# Mutations in a nanobody designed against 5-methyltetrahydrofolate–homocysteine methyltransferase

The target was 5-methyltetrahydrofolate–homocysteine methyltransferase from Actinomycetota, possibly a single domain of it.

Target sequence: MVYGYFPAVSEGNDIVVLTEPKPDAPVRYRFHFPRQQRGRFLCIADFIRSRELAAERGEVDVLPFQLVTMGQPIADFANELFASNAYRDYLEVHGIGVQLTEALAEYWHRRIREELKFSGDRAMAAEDPEAKEDYFKLGYRGARFAFGYGACPDLEDRAKMMALLEPERIGVTLSEELQLHPEQSTDAFVLHHPEAKYFNV

Starting nanobody, numbered sequentially along the chain: EVQLVESGGGLVQPGGSLRLSCAASGYTFALFLMGWYRQAPGKGREFVAAILRSGRTGYADSVKGRFTISRDNSKNTVYLQMNSLRAEDTAVYYCAAVPTQGYTGEYWGQGTQVTVSS

Backbone model:
């Protein structure tokens, strides 16, 4: 597992990762997000303070990125099944691997929220669930978002996350098709704004 | 939302050919394992073919050499070319997407009927 906290502001429908935690710092990476065309008209950028508000407050938001892997052993086992023509077994092992990877990502999502709560409550952690039961009711604020799906459909953004996290140190690489290897890996960024729940565009 | 729509089924004589298509929407197609399954009346659902994100393919023994799975990521479509069809290939054919990297669950199309009969 690797994760990092990065200084960020919003500009319109973009989230801008800065080189340092100052509102006027140079842009390191820019992430563009689509806006819903009906309903609440949500955009992921709405959940990060604007550059203007960050300058008024003298502080920027923190954007967590995370990457989780089950590692090469599960991938190797699945590949052996495929090579032996055990395709139904392969699909079952792959499915279990994906489910375990997502469970670990959700575990670390909870830990990221706890760290931000301890780091001065800038993520409005006071509204996050304080008890395990509240997490099961989805009472926590914010959500985990994966590139290539839903509200963050641009898979090219995954390359920016790879540059920020450097996950090669845990054996995770990015293919030319922008797929994580091993397959039992997942990446996400975390929004901890009170209104940030998972949504589609 | 993930949607899969099969087409290309129909009635064909033994020894004939059909090409099934499965158009996908609502997700980044290149991230998914894609497959074909079939279900004959009164039987359970049977694996037919799979194509991995890498392009590697796998086939059930009953169709190996006669069926070819392929994908066109630019068209968000997976295909099943069925040659040398036999009466036992008669079934409803389902396209399936197996999510990876950020999502769980299985997604299925509505199915397309293939009937091999004189």
């Amino acid at each position: 597992m690797v994760y990092g906290y990065f200084p960020a502001v919003s500009e319109g429908n973009d989230i801008v990762v800065l080189t340092e935690p100052k509102p006027d710092a140079p842009v390191r990476y820019r992430f563009h997000f689509p806006r819903q065309q009906r309903g609440r008209f949500l955009c992921i950028a709405d959940f990060i303070r604007s550059r203007e508000l960050a300058a008024e407050r003298g502080e920027v938001d923190v954007l967590p990125f995370q990457l989780v892997t089950m590692g090469q052993p599960i991938a190797d086992f699945a590949n052996e099944l495929f090579a032996s023509n055990a395709y139904r077994d392969y699909l079952e092992v792959h499915g279990i691997g994906v489910q375990l990877t997502e469970a670990l990502a959700e575990y670390w999502h909870r830990r990221i929220r706890e760290e931000l709560k301890f780091s001065g409550d800038r993520a409005m952690a006071a509204e996050d669930p304080e008890a395990k039961e509240d997490y099961f009711k989805l009472g926590y604020r914010g959500a985990r978002f994966a590139f290539g799906y839903g509200a963050c459909p641009d898979l090219e953004d995954r390359a920016k996350m790879m540059a920020l996290l450097e996950p090669e140190r845990i054996g995770v690489t990015l293919s030319e098709e922008l797929q994580l290897h091993p397959e039992q890996s997942t990446d996400a960024f975390v929004l901890h704004h009170p209104e940030a729940k998972y949504f589609n565009v | 939302e993930v949607q899969l729509v099969e087409s290309g089924g129909g009635l064909v004589q033994p020894g004939g050919s059909l090409r099934l298509s499965c158009a996908a929407s609502g997700y980044t197609f290149a991230l998914f394992l894609m497959g074909w399954y079939r279900q004959a009346p009164g039987k359970g659902r049977e694996f037919v073919a799979a194509i991995l994100r890498s392009g590697r393919t796998g086939y059930a023994d009953s169709v190996k050499g006669r069926f070819t799975i392929s994908r066109d990521n630019s068209k968000n479509t997976v295909y099943l070319q069925m040659n040398s069809l036999r009466a036992e290939d008669t079934a409803v054919y389902y396209c399936a997407a197996v999510p990876t990297q950020g999502y769980t669950g299985e997604y299925w199309g509505q199915g397309t009927q293939v009937t091999v009969s004189s």

All structures and effects on binding were computed from models of the interface, and none was measured.

Mutant 1. The starting sequence, which served as the first working design, received Thr28→Ser in CDR1 and Gly102→Tyr in CDR3. Thr28 had packed against target Gly148 and hydrogen-bonded to its backbone, while the backbone of Gly102 had bonded to target Glu102 and Thr186. The result was a predicted loss. The model could not place the mutant reliably, so the effects of removing a methyl group and adding a ring remained unresolved.

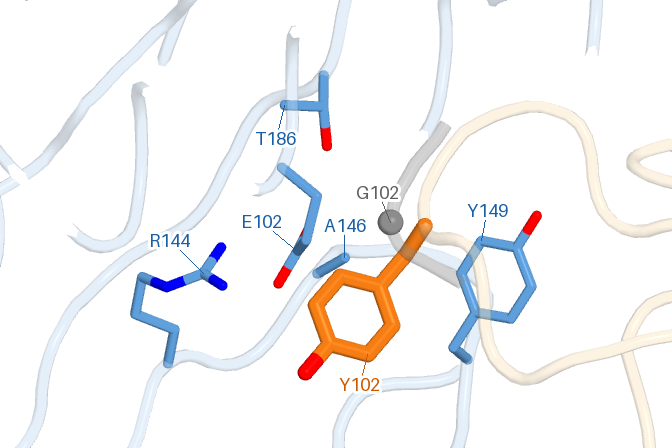
Gly102→Tyr near target Glu102, Tyr149 and Thr186, with the old residue in gray, the new one in orange and target residues in blue. Here and below, any dashes link polar atoms that lie close in one sampled model; the description keeps to bonds found in a majority of the models.

Mutant 2. Phe32→Ile in CDR1 was paired with Leu52→Tyr in CDR2. Phe32 had rested against target Tyr149, and Leu52 against target Phe82 and Tyr90. The pair was computed to be unfavorable, and no dependable pose emerged. Isoleucine may have matched Tyr149 less well, or tyrosine may have crowded the aromatic patch.

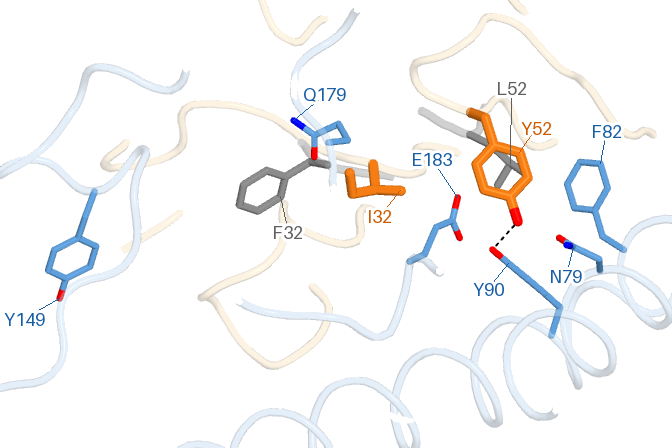
Leu52→Tyr and Phe32→Ile with target Phe82, Tyr90 and Tyr149.

Mutant 3. Gly58→Met in CDR2 and Pro99→Gln in CDR3 replaced residues at the edge of contact. Gly58 had grazed target Phe82 and Tyr87, and Pro99 had grazed target His94 and Val98. Together the mutations were predicted to be harmful, and the binding mode became uncertain. Glycine and proline both influence backbone shape, so either might have mattered despite touching little.

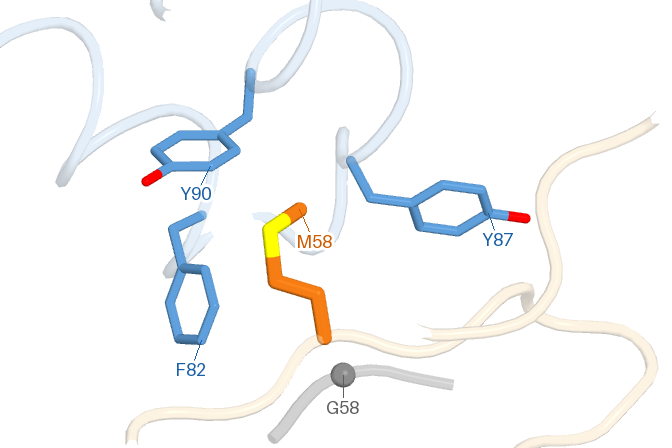
Gly58→Met beside target Phe82, Tyr87 and Tyr90.

Mutant 4. This mutant combined Ala30→His in CDR1 with Tyr103→Trp in CDR3. The backbone of Ala30 had hydrogen-bonded to target Gln179, while Tyr103 had packed on target Tyr149 and Tyr198 and bonded to the latter. A predicted loss followed, without a trustworthy structure. Both side chains grew, making crowding a possibility at either site.

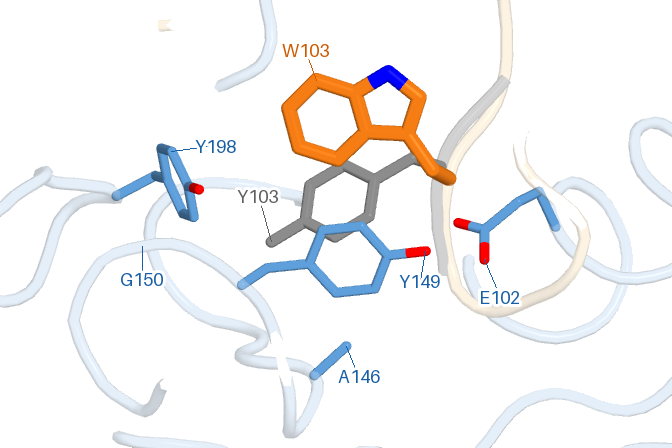
Tyr103→Trp among target Ala146, Tyr149 and Tyr198.

Mutant 5. Tyr27→Arg and Leu31→Tyr both lay in CDR1. Tyr27 had only brushed target Tyr149, whereas Leu31 had packed against it and target Leu155. The combination was computed to be unfavorable, and its placement was unreliable. A larger, more polar residue may have fitted the hydrophobic site of Leu31 poorly, although the new arginine could also have been responsible.

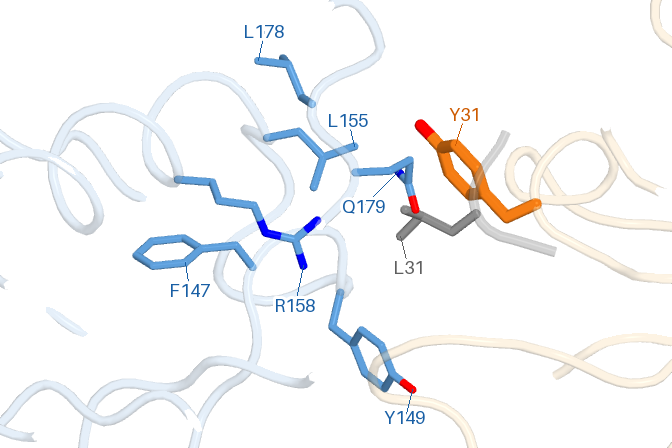
Leu31→Tyr near target Tyr149, Leu155 and Arg158.

Mutant 6. Tyr103→Leu alone replaced the CDR3 ring that had contacted target Tyr149 and Tyr198. It gave a predicted gain and became the working design. Leucine still packed on Tyr149 but gave up both the packing and the hydrogen bond with Tyr198. Elsewhere, binder Leu33 reached target Leu91, and the backbone of binder Gln101 bonded to target Arg158. The smaller side chain perhaps let the loop settle more closely.

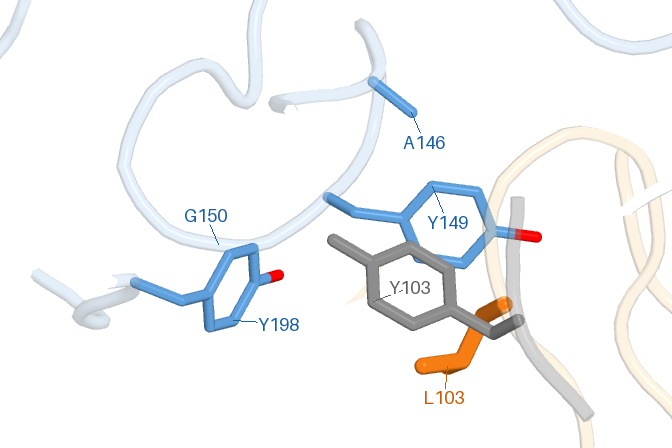
Tyr103→Leu with target Ala146, Tyr149 and Tyr198.

Mutant 7. Gly102→Tyr was made by itself in the Leu103 design, at the CDR3 residue whose backbone had bonded to target Glu102 and Thr186. The predicted loss was large, and no reliable pose was found. In this background the loop apparently could not accommodate the ring, though there were no contacts to show why.

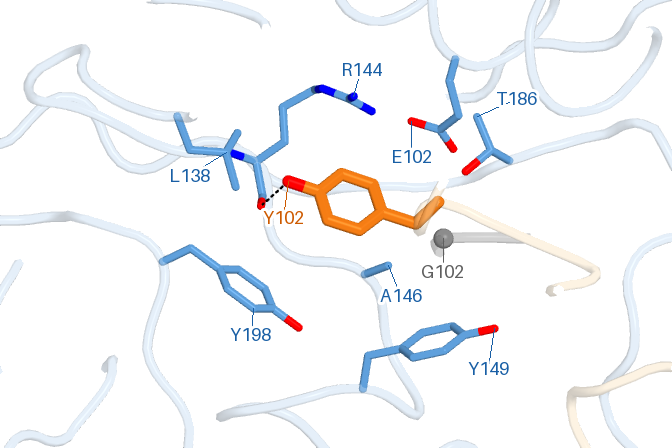
Gly102→Tyr near target Glu102, Arg144, Tyr149 and Thr186.

Mutant 8. Gln101→Arg accompanied Gly102→Tyr in CDR3. Gln101 had hydrogen-bonded to target Arg158 and the backbones of target Leu180 and Glu183, and had packed on Leu180; Gly102 had made the backbone bonds just described. The pair was predicted to be very harmful and could not be positioned with confidence. Arginine might have been repelled by Arg158, but the tyrosine alone had already produced a large predicted loss.

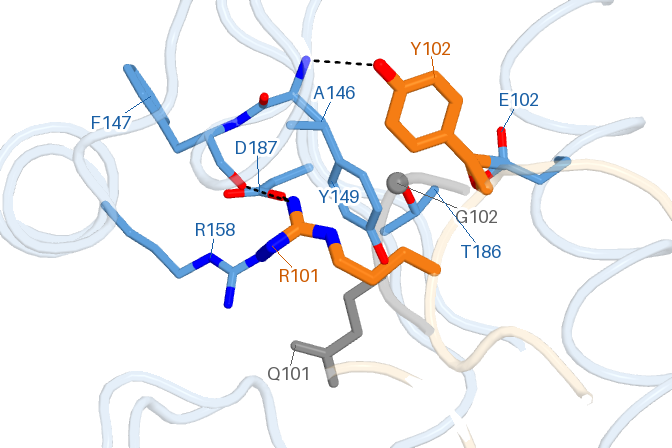
Gln101→Arg and Gly102→Tyr with target Glu102, Tyr149, Arg158 and Asp187.

Mutant 9. Gly35→Val at the end of CDR1 was combined with Thr57→Leu in CDR2. Gly35 had made no consistent target contact, and Thr57 had skimmed target Phe82 and Tyr87. The pair was computed to be favorable and was carried forward. Val35 packed against Leu91 on a target helix, while Leu57 remained as peripheral as threonine had been. The added hydrophobic contact was a plausible explanation, although neither mutation was tested alone.

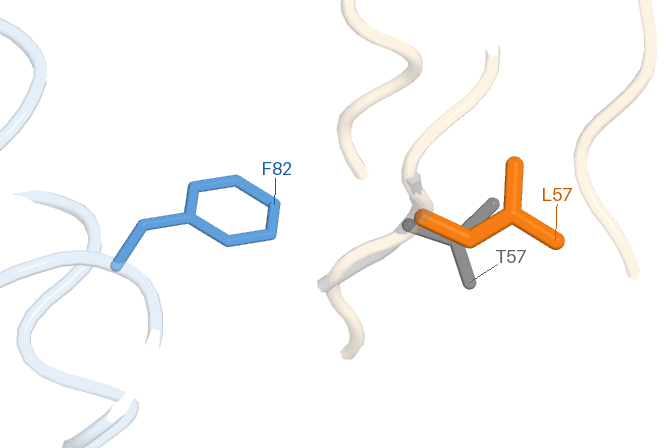
Thr57→Leu beside target Phe82.

Mutant 10. Arg56→Tyr in CDR2 was introduced with Pro99→Gln in CDR3. Arg56 had hydrogen-bonded to target Asn79 and packed on target Phe82, and Pro99 had lightly touched target His94 and Val98. The mutations were predicted to be harmful. Tyr56 kept the packing but not the Asn79 bond, and the new glutamine bonded to target Tyr149. Binder Leu33 lost target Leu91, and binder Gly102 lost its bond to target Glu102, suggesting a shift that one new bond did not offset.

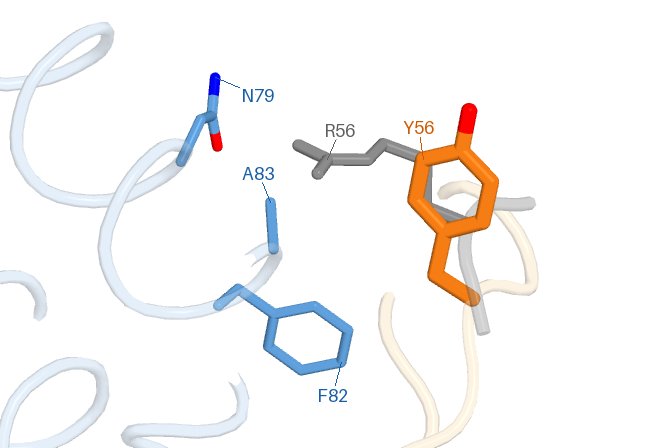
Arg56→Tyr with target Asn79, Phe82 and Ala83.

Mutant 11. Leu57→Pro in CDR2 and Gly102→Tyr in CDR3 were made in the design carrying Val35 and Leu103. Leu57 had grazed target Phe82 and Tyr87, and the backbone of Gly102 had bonded to target Glu102. The outcome was a predicted gain, and this became the working design. Tyr102 kept that bond, added one to the backbone of target Arg144, and packed against target Arg144, Ala146, Tyr149 and Tyr198. Pro57 only brushed Phe82. Binder Thr28 and Arg53 gained bonds to the backbones of target Gly148 and Leu180, respectively, and binder Phe32 regained target Tyr149. Binder Leu33 lost target Leu91, and binder Gln101 left Leu180. The ring seemed to suit these target loops, yet it had been unfavorable in mutant 7. Val35, Pro57 or both may have allowed it to fit.

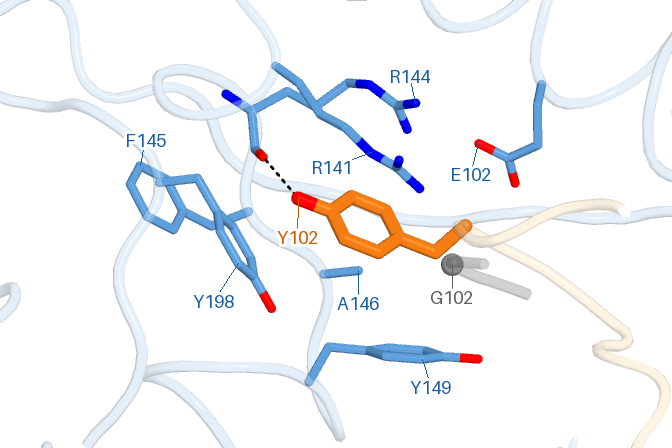
Gly102→Tyr among target Glu102, Arg144, Ala146, Tyr149 and Tyr198.

Mutant 12. Leu33→Thr in CDR1 was paired with Pro99→Gln in CDR3. Leu33 had packed on target Tyr90 and His94, and the backbone of Pro99 had bonded to His94. The pair was computed to be strongly unfavorable. Thr33 scarcely reached target Tyr90 and Glu183. The glutamine kept the His94 bond, packed on target Val98 and Gln99, and bonded to the latter. Despite some other new contacts, binder Leu31 and Phe32 lost target Tyr149, and binder Val35 lost target Leu91. Polar contacts apparently could not replace this hydrophobic packing.

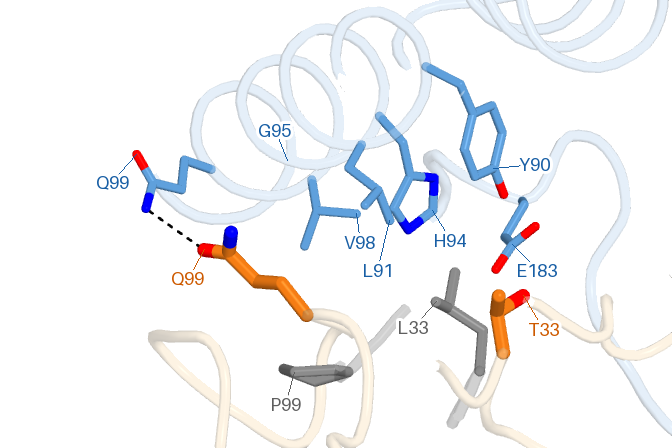
Pro99→Gln and Leu33→Thr along target Tyr90, His94, Val98 and Gln99.

Mutant 13. Thr100→Val and Tyr102→Arg both altered CDR3. Thr100 had packed on target His94 and Glu183, while Tyr102 had bonded to target Glu102 and Arg144 and packed across the neighboring loops. A large predicted loss resulted. Val100 preserved the threonine's contacts, but Arg102 retained only packing on target Tyr149, and binder Leu103 moved from Tyr149 to target Glu102. Removal of the ring was the likelier cause, since a flexible, charged chain would cover that surface poorly, but it was not tested separately.

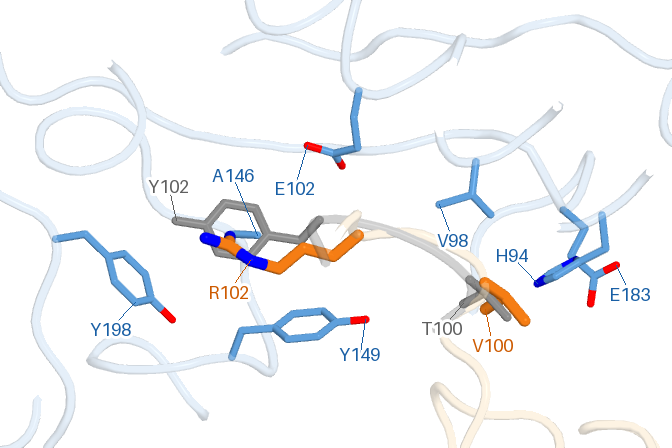
Tyr102→Arg and Thr100→Val with target His94, Glu102, Tyr149, Glu183 and Tyr198.

Mutant 14. Val98→Thr exchanged a methyl group for a hydroxyl at a CDR3 residue that had only grazed target His94. This single mutation was predicted to be very harmful. Thr98 stayed marginal, near target Leu91 and His94. Binder Thr100 lost its packing on target His94 and Glu183, although binder Leu33 and Gln101 gained contacts. These changes did not readily explain the size of the effect; valine may have supported the loop's shape.

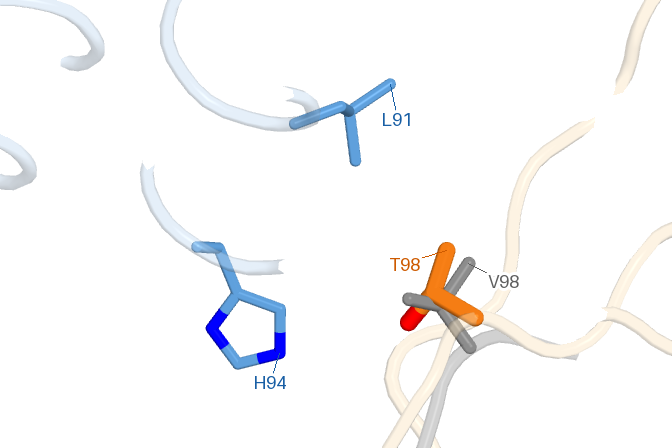
Val98→Thr beside target Leu91 and His94.

Mutant 15. Gly58→Leu in CDR2 was combined with Tyr102→Lys in CDR3. Gly58 had lain at the margin of target Phe82 and Tyr87, and Tyr102 had spanned target Arg144, Ala146, Tyr149 and Tyr198. The predicted loss was large, with no credible pose. Lysine lacked the ring and may have placed positive charge near Arg144, while leucine may have been too bulky for position 58.

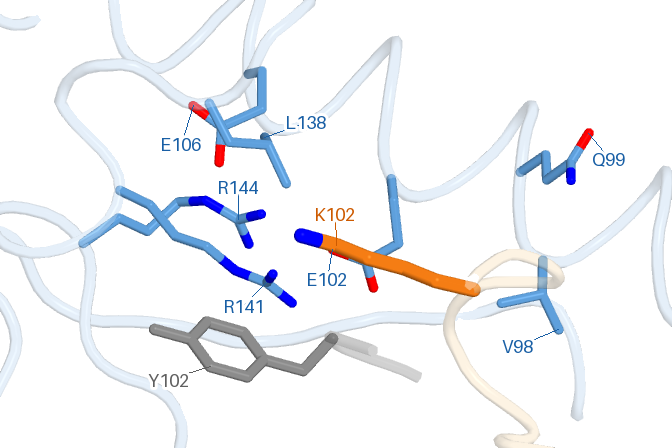
Tyr102→Lys, laid onto the earlier design's pose, near target Glu102, Arg141 and Arg144.

Mutant 16. Leu52→Asn in CDR2 accompanied Gln101→Asp in CDR3. Leu52 had packed on target Phe82 and Tyr90. Gln101 had hydrogen-bonded to target Tyr149, Arg158 and Asp187 and packed on target Thr186. The pair was computed to be highly unfavorable, and its position on the target was uncertain. Asparagine probably suited the aromatic patch poorly, and the shorter, negative aspartate may have been repelled by Asp187.

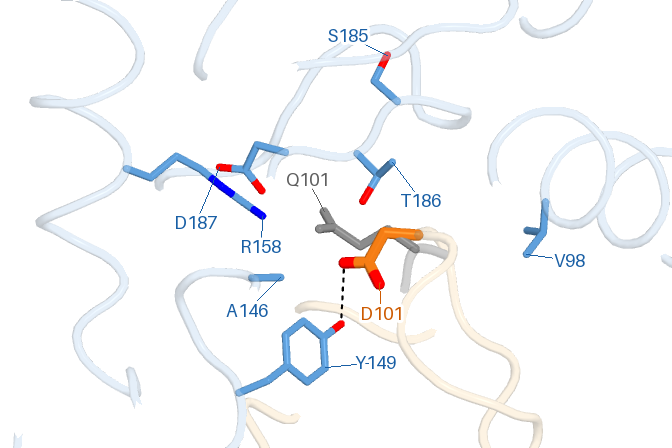
Gln101→Asp with target Tyr149, Arg158, Thr186 and Asp187.

Mutant 11 was the best design overall. It differed from the start by Gly35→Val, Thr57→Pro, Gly102→Tyr and Tyr103→Leu, which together gave a large predicted gain and a confidently modelled interface.

Final sequence: EVQLVESGGGLVQPGGSLRLSCAASGYTFALFLMVWYRQAPGKGREFVAAILRSGRPGYADSVKGRFTISRDNSKNTVYLQMNSLRAEDTAVYYCAAVPTQYLTGEYWGQGTQVTVSS

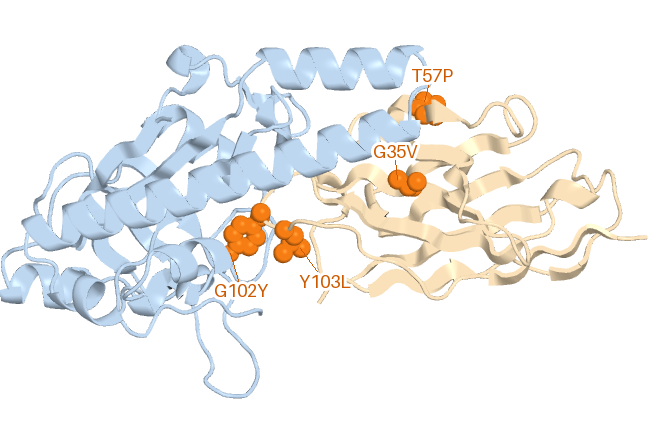
The final complex, with the target in pale blue, the binder in pale orange and side chains that differ from the start as orange spheres.

The predictions favored hydrophobic side chains against the target's helical face, with binder Leu33, Val35, Phe47 and Leu52 covering target Phe82, Tyr87, Tyr90, Leu91 and His94. Target Tyr149 formed a second center, surrounded by binder Leu31, Phe32, Tyr102 and Leu103. Leucine was preferred to tyrosine at binder position 103, whereas tyrosine at 102 was favorable only with Val35 and Pro57 present. The favored polar contacts came from a neutral Gln101 bridging target Arg158 and Asp187, a salt bridge from binder Arg53 to target Glu183, and bonds from binder Thr28 and Ala30 to target Gly148 and Gln179.

The clearest change to avoid was replacing binder Val98 with polar threonine. On weaker evidence from paired mutations, the predictions also disfavored polar residues at binder positions 33 and 52, charge at 101 or 102, bulk at 58, and glutamine in place of Pro99.